The binder covers a mostly helical face of a bacterial phage gp6-like head-tail connector protein, along with a short loop and part of the C-terminal tail. Charged and hydrophobic side chains lie close together on this surface. All structures and binding effects here are computed, not measured.

Target sequence: MAEKVEKTADEILLEDILNELDITFADEGIKKKIKDIMQQGRGRLEELKGGEIDFAKEMTARTLLFSFCRYGRSNAIEQFEHDFSSQLTFFALNAAVSNMPKGEAADESKV

Starting antibody Fv: VH: QVQLVQSGAEVKKPGASVKVSCKAFGYTFTGLSIHWVRQAPGQGLEWVGWIYIKSGATNYAQKFQGRVTMTRDTSISTAYMELSRLRSDDTAVYYCARRHENGLGFAIWGQGTMVTVSS VL: DIQMTQSPSSVSASVGDRVTIACRASESNPLSFNWYQQRPGKAPQLLIYAVSSLASGVPSRFSGSGSGTDFTLTINSLQPEDFATYYCQQQGFFSFTFGGGTKLEIK

The predicted pose of the binder on its target:
Amino acid sequence: MAEKVEKTADEILLEDILNELDITFADEGIKKKIKDIMQQGRGRLEELKGGEIDFAKEMTARTLLFSFCRYGRSNAIEQFEHDFSSQLTFFALNAAVSNMPKGEAADESKV
Amino acid sequence: QVQLVQSGAEVKKPGASVKVSCKAFGYTFTGLSIHWVRQAPGQGLEWVGWIYIKSGATNYAQKFQGRVTMTRDTSISTAYMELSRLRSDDTAVYYCARRHENGLGFAIWGQGTMVTVSS
Amino acid sequence: DIQMTQSPSSVSASVGDRVTIACRASESNPLSFNWYQQRPGKAPQLLIYAVSSLASGVPSRFSGSGSGTDFTLTINSLQPEDFATYYCQQQGFFSFTFGGGTKLEIK
Repeated sequence: MAEKVEKTADEILLEDILNELDITFADEGIKKKIKDIMQQGRGRLEELKGGEIDFAKEMTARTLLFSFCRYGRSNAIEQFEHDFSSQLTFFALNAAVSNMPKGEAADESKV
Repeated sequence: QVQLVQSGAEVKKPGASVKVSCKAFGYTFTGLSIHWVRQAPGQGLEWVGWIYIKSGATNYAQKFQGRVTMTRDTSISTAYMELSRLRSDDTAVYYCARRHENGLGFAIWGQGTMVTVSS
Repeated sequence: DIQMTQSPSSVSASVGDRVTIACRASESNPLSFNWYQQRPGKAPQLLIYAVSSLASGVPSRFSGSGSGTDFTLTINSLQPEDFATYYCQQQGFFSFTFGGGTKLEIK
């Protein structure tokens, strides 16, 4: 019985992003560029959240990552921050509230 | 309690590299990013970059791109910043700082590491 | 790139005075606008985050305000321990820009 090699979550995510960007056939250089942008956006979103993100399930984070990759492809990452500032702020605040123990959401004394 | 403790002062010659360590205490090291900020004598604060400890993902200020590398060793709760091809204008105190758990602001700072670059 | 203009660069004041420090960002809508205090020979300490929220242990004589691109730190009734350098910071998704600093000196 031959062993199956499953695609990783990151490989699936990259394929989904390439499809969203209408990149149907690309050389390895283009794929690597988009992969690097994807990893940059993922890293910052997870850092902002303070934990791992399952981009197959967390639709707000997924939308932000896909938009980040669209802007990054166009060398417009600074414009992404402007255009999505409200959504990024909401994402960060939701993560902060979700990670806090009960009764401490506004208490800054815990560092 | 929660604190960041940095390695001691370094004196280097131009062209050398320096690696500063930042050991974390009193919180789950992998859960939060570490930022690096420097301050030249008599000058203001300058952001160098961050590392998200869990993934190892990094982001560097453009000025340092290609000269700085941030790493971590989770087994000893320590972050590192290495700056290569040192110049005299890299003389500064280098701070590590951890972002607040709510993500807003740099809540915990190390004591700083003086790096002096002189011929 | 986000530019931060902090003013004044220094201010001389007496214990009991009220001091206002200003920062202007070149672009609006940061994730957080923060203020730090740095006493001589010490690391910076977070004073204010999210424009107006006091960090843990910060006295109520400190207040922050602002919106858009214009932000202020106000210190009411200065105390001897308040003579320090103050930095604003705009915290964005990819930018973490500090202002140039304001040195608050005793008159």

Numbering is sequential along each chain. Binder residues are marked VH or VL, and unmarked residues belong to the target. At the start, VH S33, VH W50 and VH R99 gather around E47, VL F93 and VL F94 lie against R44 and F68, and VL L31 rests on L48, L88 and T89.

## Candidate 1

Incorporating VL L31Y/F94Q/S95D is predicted to reduce affinity sharply. Beforehand, VL L31 covers two target leucines, VL F94 contacts Q40, R44, F68 and I77, and VL S95 grazes E81. The variant cannot be placed reliably, so its contacts are unknown. Lost aromatic packing and an acid near E81 are plausible causes, but no single replacement can be blamed. The starting design remains the running best.

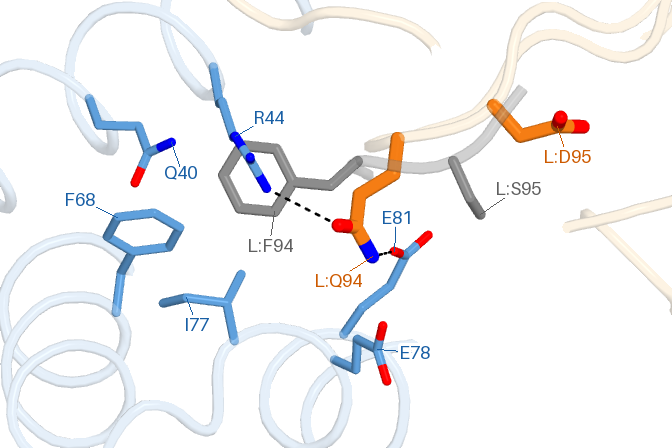
VL F94Q/S95D near target R44, F68, I77 and E81, with old side chains gray, new ones orange and target residues blue. The close-ups each come from a single predicted structure, whose polar contacts are dashed; a bond that most other predictions lack is treated as absent in the text.

## Candidate 2

VH S33K against the target: strongly unfavorable, by prediction. The serine, in CDR-H1, touches E47 and hydrogen-bonds to it. Lysine might seem a natural partner for that glutamate, yet no dependable complex emerges. A long cation may sit poorly so close to R44. The serine stays.

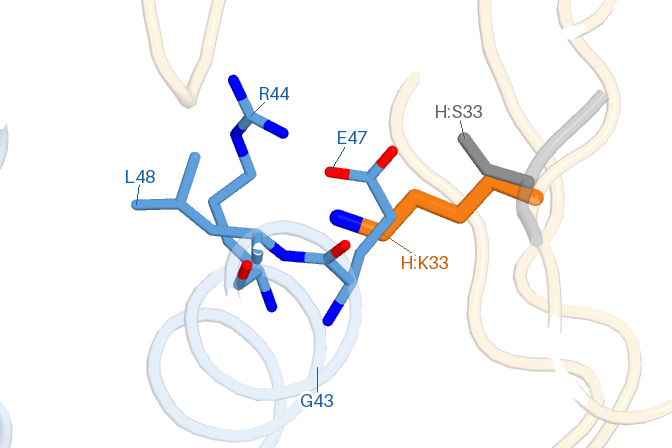
VH S33K laid onto the earlier design's pose, beside target G43, R44, E47 and L48.

## Candidate 3

VH H100L/N102R likely favors complex formation in the model. The original CDR-H3 residues only skim the target. Now VH L100 rests on A106, and VH R102 lies along M100 and P101. The pose shifts, bringing VH L104 onto L48 while contacts with V111 and I77 drop away. A better fit along the tail may explain the gain, though the credit belongs to the pair. Both replacements enter the running best.

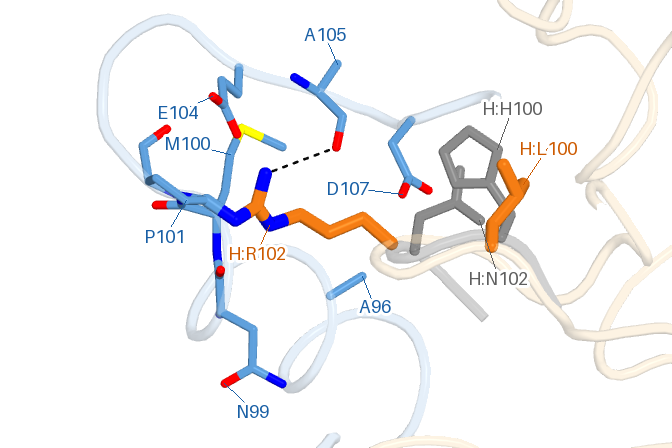
VH H100L/N102R with target A96, M100, P101 and E104.

## Candidate 4

Carrying VH R99M, the binder is expected to attach more firmly. The CDR-H3 arginine has a salt bridge to E47 and a hydrogen bond to its backbone, whereas methionine just brushes R44 and E47. The pose moves again, adding hydrogen bonds from the VH S33 backbone to E47 and from VH Y52 to E46. Removing a positive charge near R44 may be worth more than the salt bridge. The methionine is carried forward.

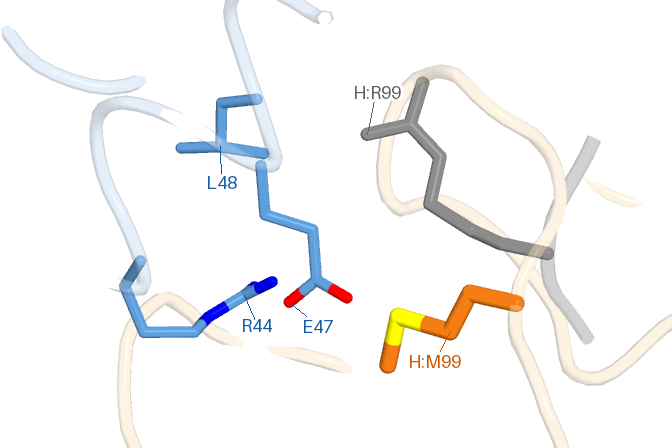
VH R99M beside target R44, E47 and L48.

## Candidate 5

Incorporating VL F93V is predicted to reduce affinity. From CDR-L3, the phenylalanine reaches a hydrophobic cluster of L45, L48, F68, F80 and L88. Valine makes backbone hydrogen bonds to R44 and E81, but of that cluster it reaches only L88. It is probably too short to fill the space, and new VH contacts elsewhere do not compensate. The running best keeps its phenylalanine.

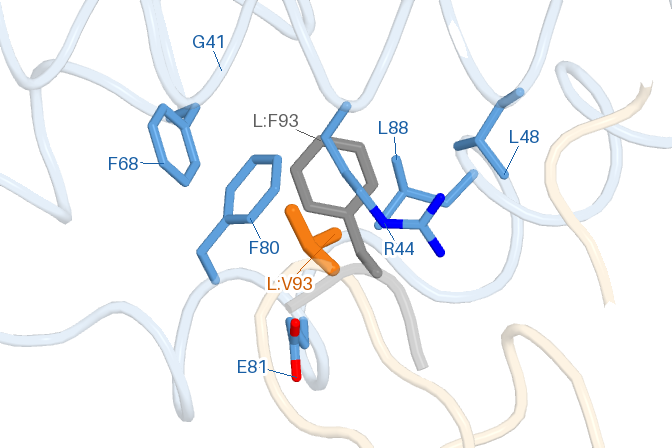
VL F93V among target R44, L48, F68, F80 and L88.

## Candidate 6

VH L104Y against the target: essentially no computed effect. This CDR-H3 position trades a glancing contact with L48 for packing on V111, while VL F93 loses its packing on E81. Since V111 ends the chain and may be mobile, covering it could be worth little. The replacement is dropped.

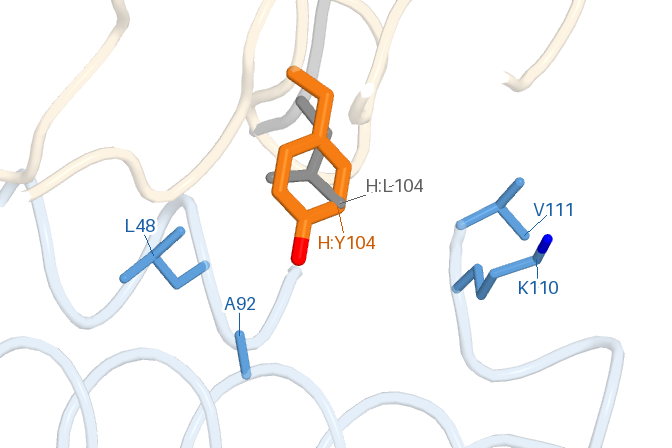
VH L104Y with target L48, A92, K110 and V111.

## Candidate 7

VH E101R/R102L with VL F96Y likely leaves modelled complex formation unaffected. VH R101 gains a backbone hydrogen bond with G50 and contact with E104, where glutamate hardly engages the target. VH L102 rests on A96, giving up the arginine's contacts with A95 and N99. VL Y96 keeps the ring against R44 and adds a hydrogen bond to it. Gains and losses may cancel, and none of the three is kept.

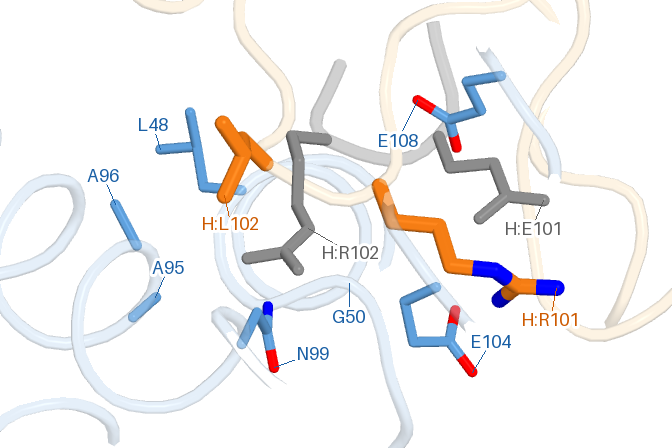
VH E101R/R102L near target G50, A95, A96, N99 and E104.

## Candidate 8

Carrying VH Y52Q, the binder is predicted to attach about as firmly. The CDR-H2 tyrosine lies on G43 and hydrogen-bonds to E46. Glutamine still covers G43, but leans on Q40 and bonds to its backbone instead. One polar contact appears to substitute for another, and the running best is unchanged.

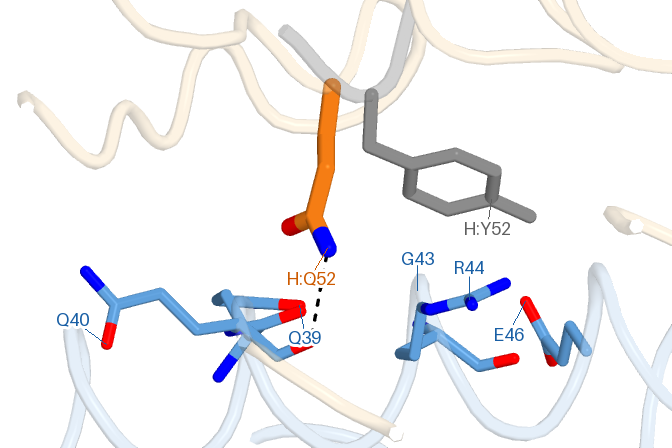
VH Y52Q beside target Q40, G43 and E46.

## Candidate 9

Incorporating VH S33R is expected to reduce affinity greatly. The serine's hydrogen bonds to E47 give way to a salt bridge, a hydrogen bond to the G43 backbone, and packing on G43, R44 and E47. However, the new charge sits close to R44. VH W50 also loses its contact with R44, and VH K54 its salt bridge to E46. Together with the lysine result, this suggests that repulsion from R44 outweighs attraction to E47. The serine is retained.

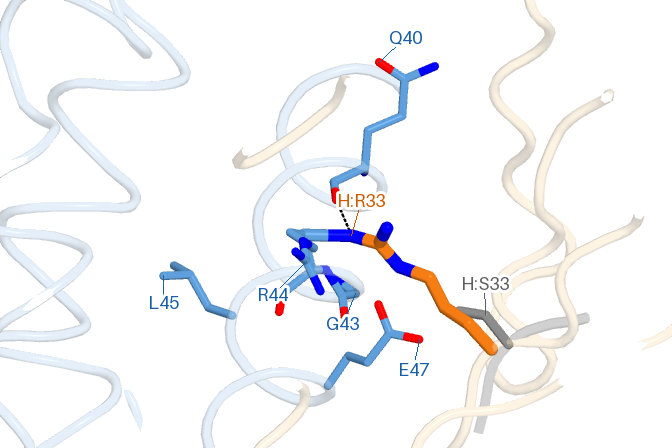
VH S33R with target G43, R44 and E47.

## Candidate 10

VL L31I against the target: favorable, as computed. In CDR-L1, isoleucine keeps the leucine's contacts with L48 and L88 but lets go of T89. Elsewhere, VH H35 takes over hydrogen bonding to E47 from VH S33. The differently branched side chain may seat the binder better, although the local contacts do not explain the gain. This becomes the running best.

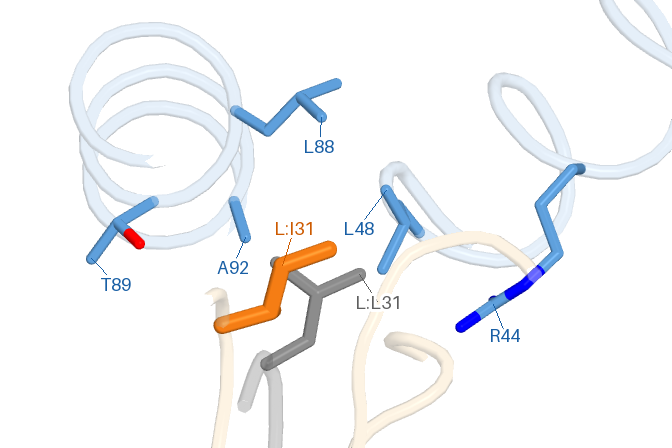
VL L31I near target L48, L88 and T89.

## Candidate 11

VH E101R with VL F94L likely disfavors complex formation in the model. Replacing a loosely engaged glutamate, VH R101 makes a backbone hydrogen bond with G50, touches P101 and forms a salt bridge with E104. VL L94 holds R44, F68 and the backbone bond to E81, but loses Q40. The missing ring is the likelier cost, though this pair alone cannot establish that. Neither replacement is adopted.

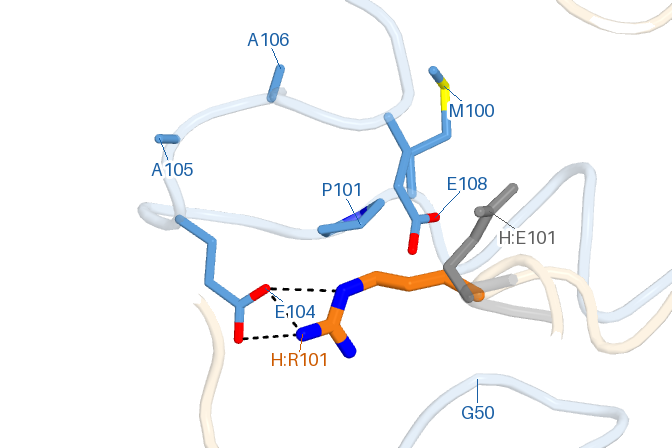
VH E101R with target G50, P101 and E104.

## Candidate 12

Carrying VH S33H/W50Y, the binder is predicted to attach less firmly. Histidine presses on G43 and E47, which the serine now only grazes. In CDR-H2, the tryptophan spans Q40, G43 and R44 and hydrogen-bonds to E47; tyrosine keeps R44 and bonds to Q40. VH H35 also loses packing on E47. Either the smaller ring at VH 50 or crowding by the new histidine could be responsible. The running best stands.

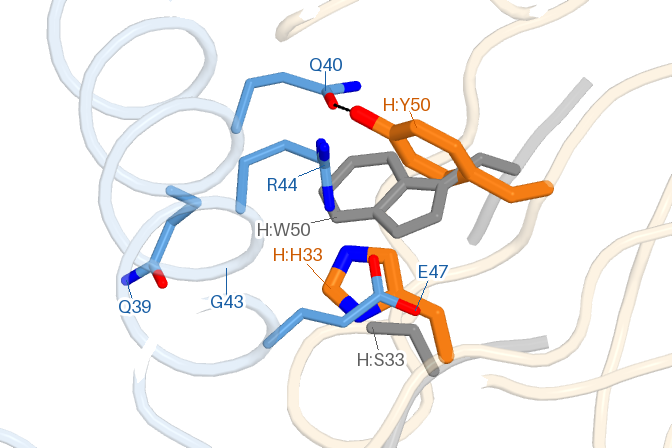
VH S33H/W50Y beside target Q40, G43, R44 and E47.

## Candidate 13

Incorporating VH E101R alone is not expected to alter affinity appreciably. The glutamate's faint contacts are exchanged for a backbone hydrogen bond with G50 and packing on D107. These loop contacts seem to add little, which points to VL F94L as the liability in candidate 11. The glutamate stays in the running best.

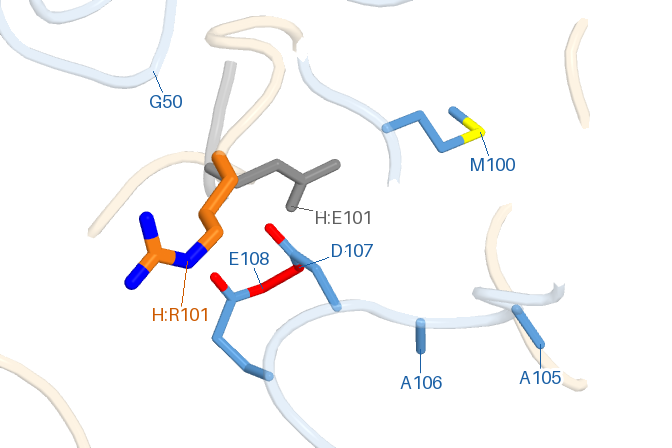
VH E101R near target G50, D107 and E108.

## Candidate 14

VL F94L against the target: unfavorable, by prediction. Leucine again preserves R44, F68 and the backbone bond to E81 while losing Q40, and VH S55 comes off Q39. This isolates the penalty suspected in candidate 11. Hydrophobicity alone seems insufficient at this CDR-L3 position, where a broad, flat ring covers more surface. The phenylalanine is kept.

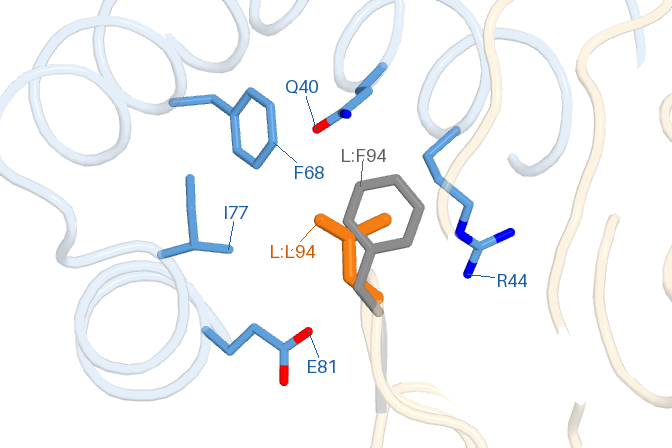
VL F94L among target Q40, R44, F68, I77 and E81.

## Candidate 15

VH S33L/E101R with VL Q91E likely favors modelled complex formation. All three original side chains make only marginal contact. VH L33 now lies across G43, R44 and E47 without adding charge. VH R101 hydrogen-bonds to the G50 backbone and pairs with E104. VL E91, in CDR-L3, forms a salt bridge with R44. Meanwhile, VH W50 gives up G43, R44 and E47.

Because VH E101R is neutral alone, the gain plausibly involves the leucine, the new glutamate or both, but neither is tested separately. All three replacements are carried forward.

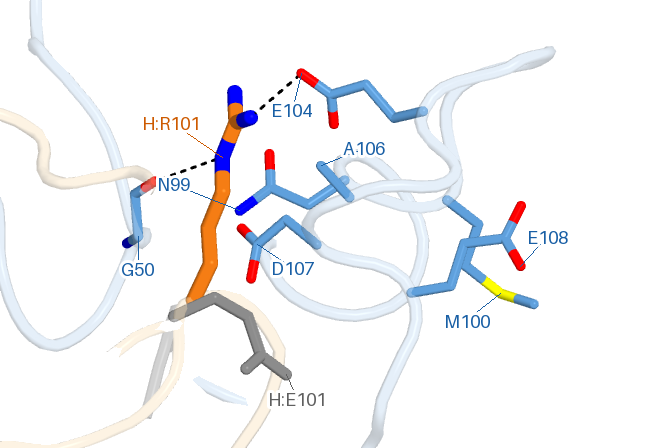
VH E101R with target G50, M100 and E104.

## The resulting design

Candidate 15 is the overall best, with predicted binding far better than that of the start. It carries VH S33L/R99M/H100L/E101R/N102R and VL L31I/Q91E.

Final sequence: VH: QVQLVQSGAEVKKPGASVKVSCKAFGYTFTGLLIHWVRQAPGQGLEWVGWIYIKSGATNYAQKFQGRVTMTRDTSISTAYMELSRLRSDDTAVYYCARMLRRGLGFAIWGQGTMVTVSS VL: DIQMTQSPSSVSASVGDRVTIACRASESNPISFNWYQQRPGKAPQLLIYAVSSLASGVPSRFSGSGSGTDFTLTINSLQPEDFATYYCQQEGFFSFTFGGGTKLEIK

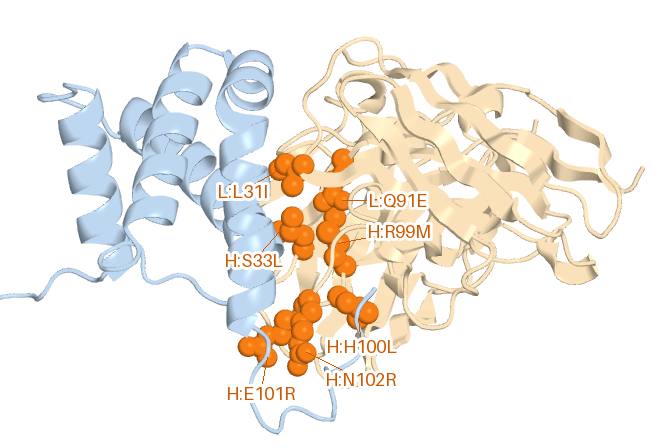
The whole final complex, with the target pale blue, the binder pale orange and side chains that differ from the start as orange spheres.

## What this target wants

The predictions favor phenylalanine at VL 93, filling the cluster of L45, L48, F68, F80 and L88, and at VL 94, spanning Q40 and F68. The backbone of that loop hydrogen-bonds to R44 and E81. Nearby, isoleucine is preferred to leucine at VL 31, over L48 and L88.

Around R44 and E47, they favor methionine over arginine at VH 99. The best combination also places leucine at VH 33 and an acid at VL 91 facing R44, with VH H35 bonding to E47. Toward the tail, VH L100 and VH R102 are favored as a pair, while the single replacements tried at VH 52, 101 and 104 make little difference.

The predictions argue against smaller aliphatic residues at VL 93 or 94, against VH S33H/W50Y, and strongly against VL L31Y/F94Q/S95D. Lysine and arginine at VH 33 are also strongly disfavored, probably because a cation reaching for E47 from there must also approach R44.